Designing an antibody against a bacterial winged helix-turn-helix protein

The site on this bacterial winged helix-turn-helix domain-containing protein poses a mixed chemical problem. Nonpolar side chains lie among histidines, glutamines and charged groups, so a binder must cover greasy surface while offering partners to the polar atoms it takes away from water. All structures and binding outcomes here come from computational prediction, and none has been measured.

Target sequence: MMERKPPIVTGQCAEVLSLIRQHQPILSFVLTAEHAIPEAAARVHNLRAKGYNIVTTIHQTVVFRGVERHNVASYSLDTPAWPRPGFFESDREDANG

Starting antibody Fv: VH: QVQLVQSGAEVKKPGASVKVSCKASGYTFTDHAINWMRQAPGQGLEWMGWIDPEDGKTTYADKFQGRVTFTLDTSISTAYMELSRLRSDDTAVYYCARLDMYSPAPTYKKWGQGTLVTVSS VL: DVVMTQSPLSLPVTLGQPASISCRSSQSLVDSNGINDLHWYLQKPGQSPQLLIYLASKLKWGVPDRFSGSGSGTDFTLKISRVEAEDVGVYYCMQHSNGRTTFGQGTKLEIK

A model of the two together, with the target as the first chain:
Amino acid sequence: MMERKPPIVTGQCAEVLSLIRQHQPILSFVLTAEHAIPEAAARVHNLRAKGYNIVTTIHQTVVFRGVERHNVASYSLDTPAWPRPGFFESDREDANG
Amino acid sequence: QVQLVQSGAEVKKPGASVKVSCKASGYTFTDHAINWMRQAPGQGLEWMGWIDPEDGKTTYADKFQGRVTFTLDTSISTAYMELSRLRSDDTAVYYCARLDMYSPAPTYKKWGQGTLVTVSS
Amino acid sequence: DVVMTQSPLSLPVTLGQPASISCRSSQSLVDSNGINDLHWYLQKPGQSPQLLIYLASKLKWGVPDRFSGSGSGTDFTLKISRVEAEDVGVYYCMQHSNGRTTFGQGTKLEIK
Repeated sequence: MMERKPPIVTGQCAEVLSLIRQHQPILSFVLTAEHAIPEAAARVHNLRAKGYNIVTTIHQTVVFRGVERHNVASYSLDTPAWPRPGFFESDREDANG
Repeated sequence: QVQLVQSGAEVKKPGASVKVSCKASGYTFTDHAINWMRQAPGQGLEWMGWIDPEDGKTTYADKFQGRVTFTLDTSISTAYMELSRLRSDDTAVYYCARLDMYSPAPTYKKWGQGTLVTVSS
Repeated sequence: DVVMTQSPLSLPVTLGQPASISCRSSQSLVDSNGINDLHWYLQKPGQSPQLLIYLASKLKWGVPDRFSGSGSGTDFTLKISRVEAEDVGVYYCMQHSNGRTTFGQGTKLEIK
């Protein structure tokens, strides 16, 4: 019985998820610099912990409006976007644990 | 919600000019380039060029260089495409589309509804 | 300019059957990071084009998983595992490099 729904997300987690959906793959520094989410990586970690299938890609070099940036991350949602494969397998724990 | 709303259909005579507008809403207008494409009846998509609202820089496809001009009115988040010296083979649906500059792989995720320009004598 | 060549240009398909569309580029679409910058669009009758697949194989959010993309370098393929009535329209491959966009000629998918 695997009919769980995506958990409700709020605050900067909701903002990050929305931006990934709109712009994927989205450059990580867009989240920090353009949308004032200084802890964007922590928000992505929190979303993954909630089962969202967010993929990080590391780009050795990108050019953004004429400026070369190195070793920058981008984020995208993979298929299925929720839950990521294997998510519920990690949820099985003894109730008397 | 991101929207691109274009001006209505136009009928023009050969030799005239047409100016199509594309009003953007739901995002920071200067963050993303506006591209223009056209599609003649029964034909494929043809890229015409783009304008970056951040600095006003333009790139025009070679085919349209010298006949097309892209402009902006940033106060109303609107881009314009003007095509001059119209010929009957300029009859087409003209689209604006937003190039997603937040991505290392820019794509057109948002398109205007299209504007039919008919050039006939 | 980078030339994008699609085949077939006309693709009649029986409902529920698979479909496959080929796209070839005149230049490699692999960028300096090893990523294939090839994208697929669908234009349904009377509508603006919509993005289906980006970076050769990634489905845009909300696109059904019966769509898939594959390929590398200069040769790319879009597949539909089971064609539905809503899949009718014209499919375009697209590249954007050096500030310039090119589309393939389009493949018209029709139900026969």

Antibody residues are marked HC (heavy chain) or LC (light chain), and unmarked residues belong to the target. Numbering runs sequentially along each chain. Every candidate is made from, and compared with, the parent sequence, meaning the best design so far.

Problem: HC D31, in CDR-H1, hydrogen-bonds to R65 through its backbone and lies near the like-charged E34. Is HC D31→P tolerated without loss of predicted affinity?

Solution: No, predicted affinity is lost, and the parent sequence stays. The candidate has no reliable pose. Proline restricts the backbone, which may disturb the loop's approach to R65.

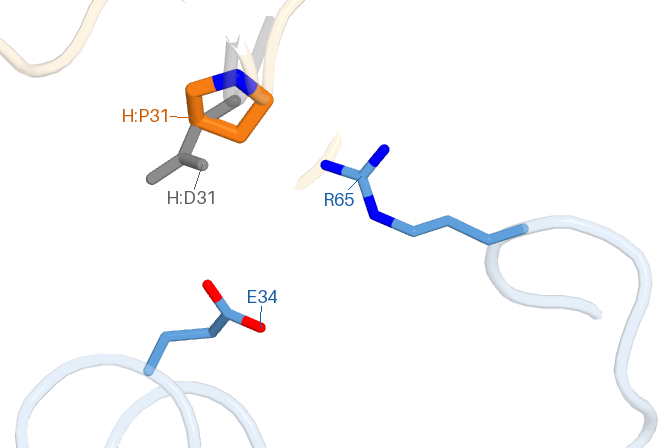
HC D31→P near E34 and R65, with the old side chain gray, the new one orange and target residues blue. Dashes in these pictures mark polar contacts in a single prediction; the text follows the consensus of the predictions, so the two can differ.

Problem: In CDR-H3, HC D100 hydrogen-bonds to H23, and HC S103 to the P25 backbone. HC Y102 lies against H23, I26, V30 and H35, while HC P104 covers P25, L27, H59 and S74. How does HC D100→E + HC Y102→G + HC S103→A + HC P104→I fare against the parent sequence?

Solution: It is predicted to fare far worse and is dropped, with no dependable pose. Losing the aromatic ring and serine hydroxyl could both matter, but no single mutation can be blamed.

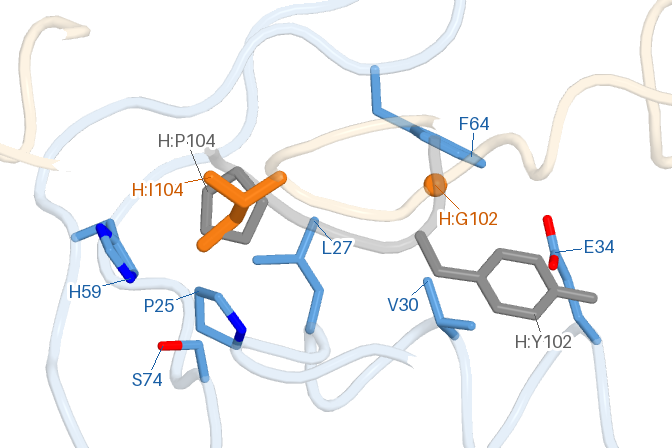
HC Y102→G and HC P104→I, with P25, L27, V30 and H59.

Problem: HC S103 offers its small hydroxyl to the P25 backbone. Is HC S103→W a favourable change for predicted binding?

Solution: No, it is strongly unfavourable in the prediction and is discarded. The antibody cannot be placed with confidence. Tryptophan probably both breaks the hydrogen bond and crowds the target's backbone.

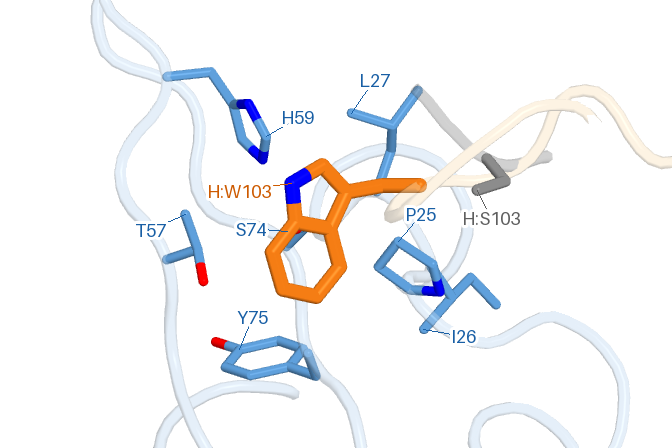
HC S103→W overlaid on the parent's pose, near P25, I26, L27 and S74.

Problem: HC D31 holds R65 by its backbone while its carboxylate sits close to E34. Is HC D31→G tolerated without loss of predicted affinity?

Solution: Yes, with predicted affinity about unchanged, so the parent sequence stays. Glycine keeps the backbone bond, while HC Y102 gains contact with E34 and loses its hydrogen bond to H35. The aspartate side chain seems to add little overall in this pose.

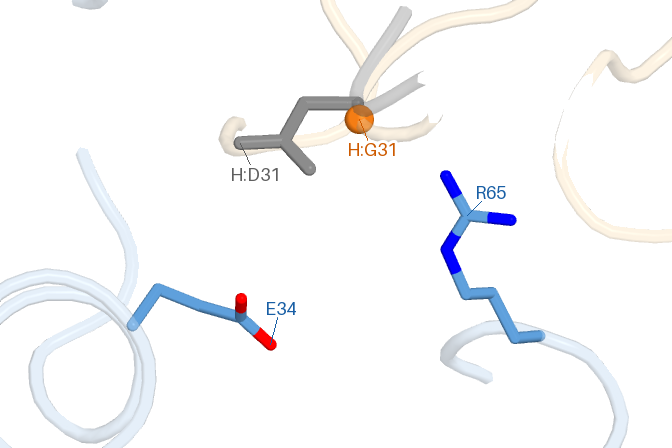
HC D31→G beside E34 and R65.

Problem: In CDR-L1, LC I35 only grazes H59, and LC D37 has no lasting target contact. How does LC I35→L + LC D37→N fare?

Solution: It fares better in the prediction and becomes the parent sequence. The leucine still only grazes H59 and the asparagine finds no steady partner, so the contacts do not explain the gain.

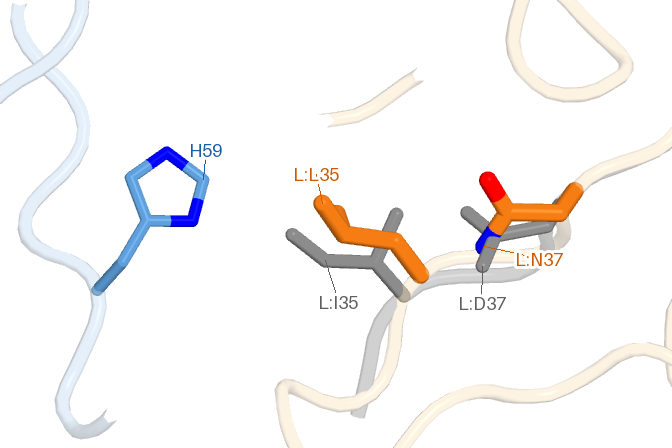
LC I35→L and LC D37→N, shown with H59.

Problem: HC D31 bonds to R65. HC Y102, besides packing its ring, hydrogen-bonds to H35 and pairs backbones with L27. Is HC D31→N + HC Y102→V favourable for predicted binding?

Solution: No, predicted binding is far worse, and the pair is dropped. No clear pose emerges. Since HC position 31 accepts glycine, suspicion falls on the valine, which is too short to replace a tyrosine ring, though its effect is not isolated.

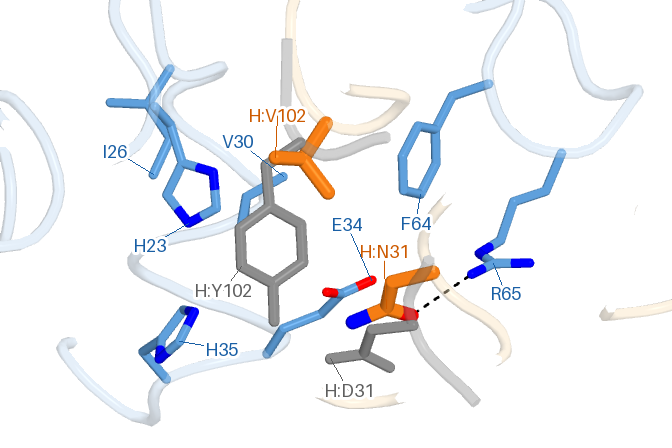
HC Y102→V and HC D31→N, with H23, V30, H35 and R65.

Problem: HC D100 rests against H23 and hydrogen-bonds to it. Is HC D100→I tolerated without loss of predicted affinity?

Solution: No, predicted affinity falls sharply, and the parent sequence stays. The pose is uncertain, but isoleucine cannot replace the carboxylate's hydrogen bond, which suggests that H23 needs a polar partner here.

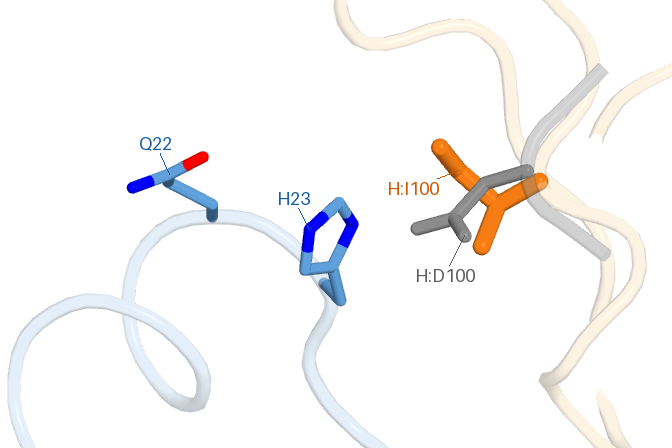
HC D100→I next to Q22 and H23.

Problem: HC S103 bonds to the P25 backbone, and LC W61, in CDR-L2, lies across R21, L77 and A81. How does HC S103→Y + LC W61→M fare?

Solution: It is predicted to fare far worse and is set aside, lacking a trustworthy pose. Tyrosine may crowd the serine's space, as tryptophan seemed to, and methionine offers less flat surface than an indole. Their shares cannot be separated.

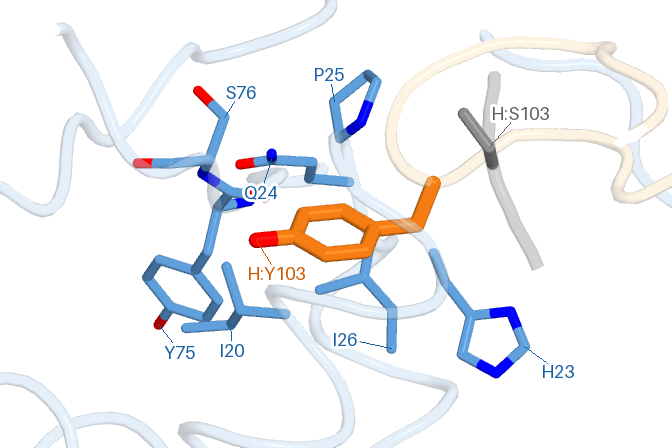
HC S103→Y overlaid on the parent's pose, near H23, Q24, P25 and I26.

Problem: HC D52, in CDR-H2, forms a salt bridge with R65, and HC Y102 nestles among H23, I26, V30 and H35. Is HC D52→T + HC Y102→Q favourable for predicted binding?

Solution: No, it is computed to be highly unfavourable and is dropped. No convincing complex forms. The candidate gives up both a charge pair and an aromatic ring, and either loss could be responsible.

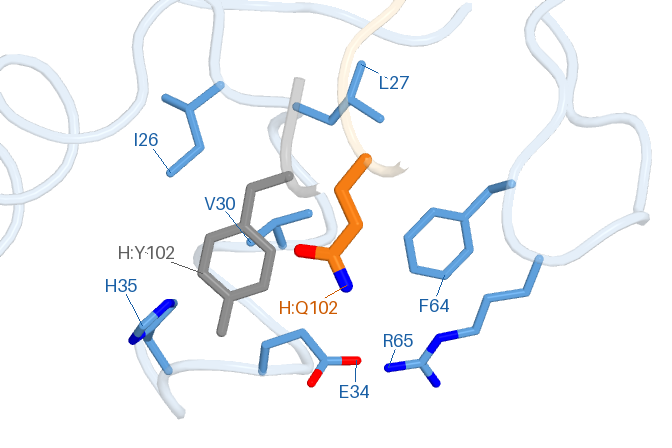
HC Y102→Q among I26, L27, V30 and H35.

Problem: HC E54, in CDR-H2, lies against R65 in a salt bridge, and HC S103 bonds to the P25 backbone. Is HC E54→D + HC S103→A tolerated without loss of predicted affinity?

Solution: No, much predicted affinity is lost, and the parent sequence stays. The pose is unresolved. Both mutations look mild, but aspartate has a shorter reach and alanine lacks a hydroxyl, so either may break a polar contact.

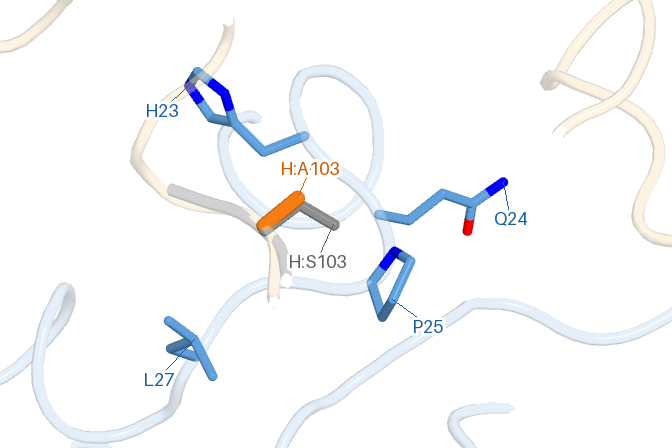
HC S103→A with H23, Q24, P25 and L27.

Problem: HC P104 now touches P25, L27, H59, V62 and S74. How does HC P104→V fare?

Solution: It is predicted to fare far better and becomes the parent sequence. Valine still covers P25, L27 and H59 and adds a hydrogen bond between its backbone and that of P25. Proline has no amide hydrogen to donate, so supplying one probably explains the gain. HC S103 also gains a bond to the H23 backbone, while HC Y102 loses its packing against I26 and HC K109 eases away from H23.

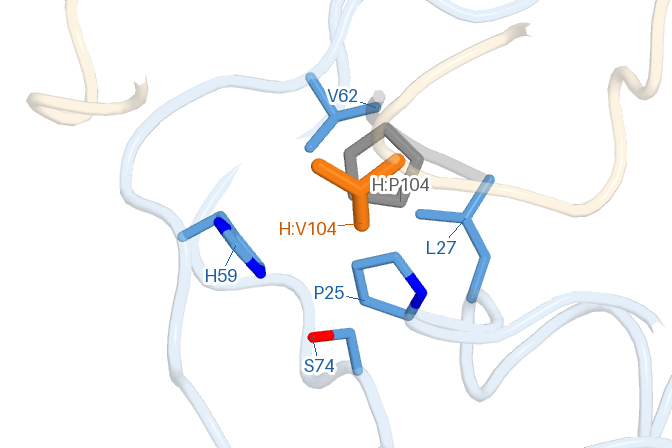
HC P104→V with P25, L27, H59, V62 and S74.

Problem: HC D31 bonds to R65, and HC V104 covers P25, L27 and H59. In CDR-L1, LC S32 brushes T61 and LC L35 brushes H59. Is HC D31→N + HC V104→I + LC S32→T + LC L35→M favourable for predicted binding?

Solution: No, it is predicted to be unfavourable and is not kept. Both mutated HC positions retain their backbone bonds, HC I104 reaches V62, and LC M35 settles against H59. However, LC T32 has no steady contact and HC Y102 loses its bond to H35. The added packing apparently fails to offset the costs, whose source is not isolated.

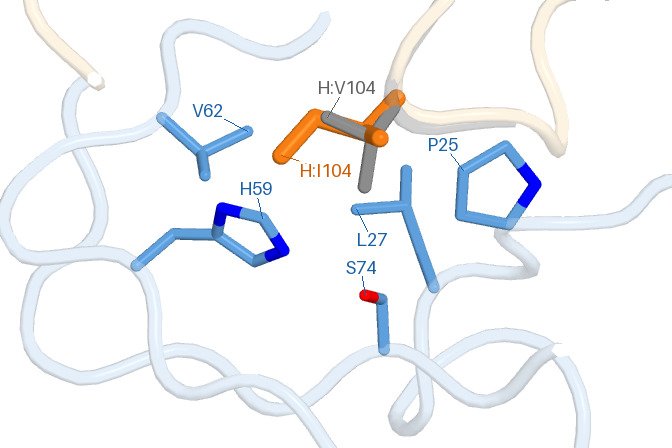
HC V104→I with P25, L27, H59, V62 and S74.

Problem: LC N33, in CDR-L1, leans on H59 and hydrogen-bonds to the backbone of Q60 and T61. Is LC N33→W tolerated without loss of predicted affinity?

Solution: No, predicted affinity drops steeply, and the parent sequence stays. There is no firm pose to inspect, but a bulky indole is unlikely to reproduce the bonds that a compact amide makes with this backbone.

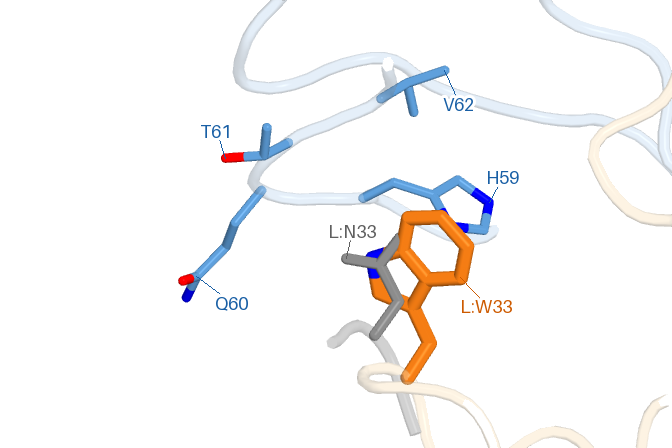
LC N33→W beside H59, Q60, T61 and V62.

Problem: HC D52 pairs its negative charge with R65. How does HC D52→Q fare?

Solution: It fares worse in the prediction and is dropped. Glutamine makes no lasting contact. R65 forms a salt bridge with HC D31 instead, losing its bonds to the HC T30 and HC D31 backbones and its packing with HC M101. The aspartate probably helps position R65 in this parent.

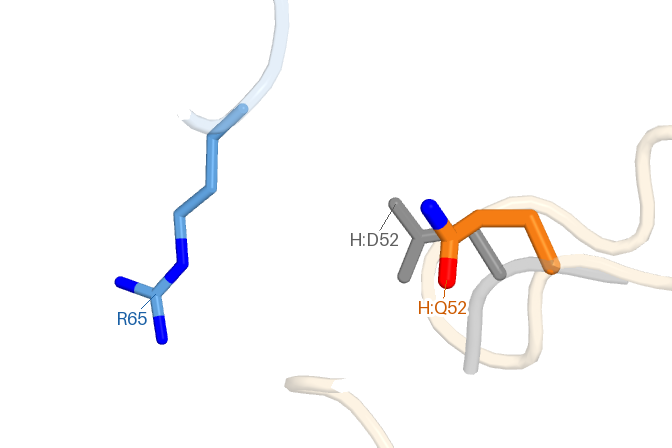
HC D52→Q near R65.

Problem: HC D31 and HC E54 both engage R65, HC V104 covers P25, L27 and H59, and HC K109, in CDR-H3, skims Q22 and H23. Is HC D31→Y + HC E54→G + HC V104→I + HC K109→Q favourable for predicted binding?

Solution: No, predicted binding is far worse, and the candidate is discarded. HC Y31 and HC I104 keep their backbone bonds, HC I104 adds V62, HC Q109 bonds to the Q22 backbone, and HC Y102 reaches F64. Against that, R65 loses the HC E54 salt bridge and HC M101 packing, HC Y102 loses its H35 bond, and LC N33 comes off H59. These losses may add up, but no mutation is singled out.

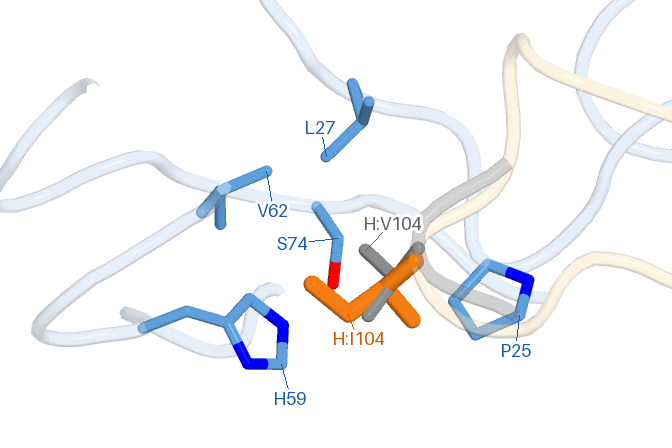
HC V104→I among P25, L27, H59, V62 and S74.

Problem: HC E54 forms a salt bridge with R65, and HC K109 skims Q22 and H23. HC P106, in CDR-H3, and LC K60, in CDR-L2, have no steady target contact. Is HC E54→G + HC P106→K + HC K109→R + LC K60→D tolerated without loss of predicted affinity?

Solution: Yes, and predicted affinity even improves, making this the parent sequence. HC R109 lies along Q22, H23 and Q24 and bonds to the Q22 and Q24 backbones. LC D60 hydrogen-bonds to Q24, and HC S103 gains a bond to that residue's backbone. HC G54 and HC K106 make no lasting contact. R65 trades its CDR-H2 salt bridges and CDR-H1 backbone bonds for a salt bridge with HC D31. The network around Q24 plausibly outweighs those losses, though the credit belongs to the mutations as a set.

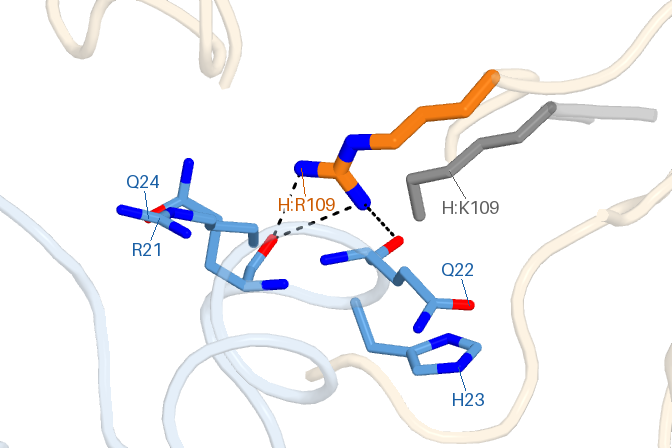
HC K109→R beside R21, Q22, H23 and Q24.

This candidate is the best overall, with a confidently modelled interface and far better predicted binding than the start. It carries HC E54→G + HC P104→V + HC P106→K + HC K109→R + LC I35→L + LC D37→N + LC K60→D.

Final sequence: VH: QVQLVQSGAEVKKPGASVKVSCKASGYTFTDHAINWMRQAPGQGLEWMGWIDPGDGKTTYADKFQGRVTFTLDTSISTAYMELSRLRSDDTAVYYCARLDMYSVAKTYRKWGQGTLVTVSS VL: DVVMTQSPLSLPVTLGQPASISCRSSQSLVDSNGLNNLHWYLQKPGQSPQLLIYLASKLDWGVPDRFSGSGSGTDFTLKISRVEAEDVGVYYCMQHSNGRTTFGQGTKLEIK

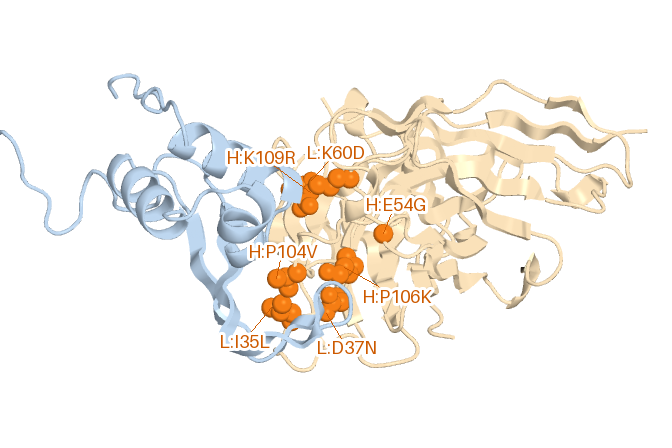
The whole final complex, with the target pale blue, the antibody pale orange and side chains that differ from the start as orange spheres.

The predictions favor a binder whose CDR-H3 satisfies the target's backbone between Q22 and L27. That means a small hydroxyl at HC 103 and, at HC 104, a compact nonpolar residue with a free backbone NH. Valine serves well, whereas isoleucine appears only in combinations that lose. Aspartate at HC 100 suits H23, and tyrosine at HC 102 covers V30 and H35, although it is never replaced alone. Arginine at HC 109 and aspartate at LC 60 are favored as part of a set that surrounds Q24.

Elsewhere, the predictions favor a small amide at LC 33 for the Q60 and T61 backbone, and the best design keeps LC Y54 against Q24 and P25 and LC W61 against R21, L77 and A81. R65 retains an acidic partner, but that partner can change, and HC E54 can be given up in the right company. Avoid proline at HC 31 or HC 104, large rings at HC 103 or LC 33, and extra nonpolar contact bought at the cost of hydrogen bonds.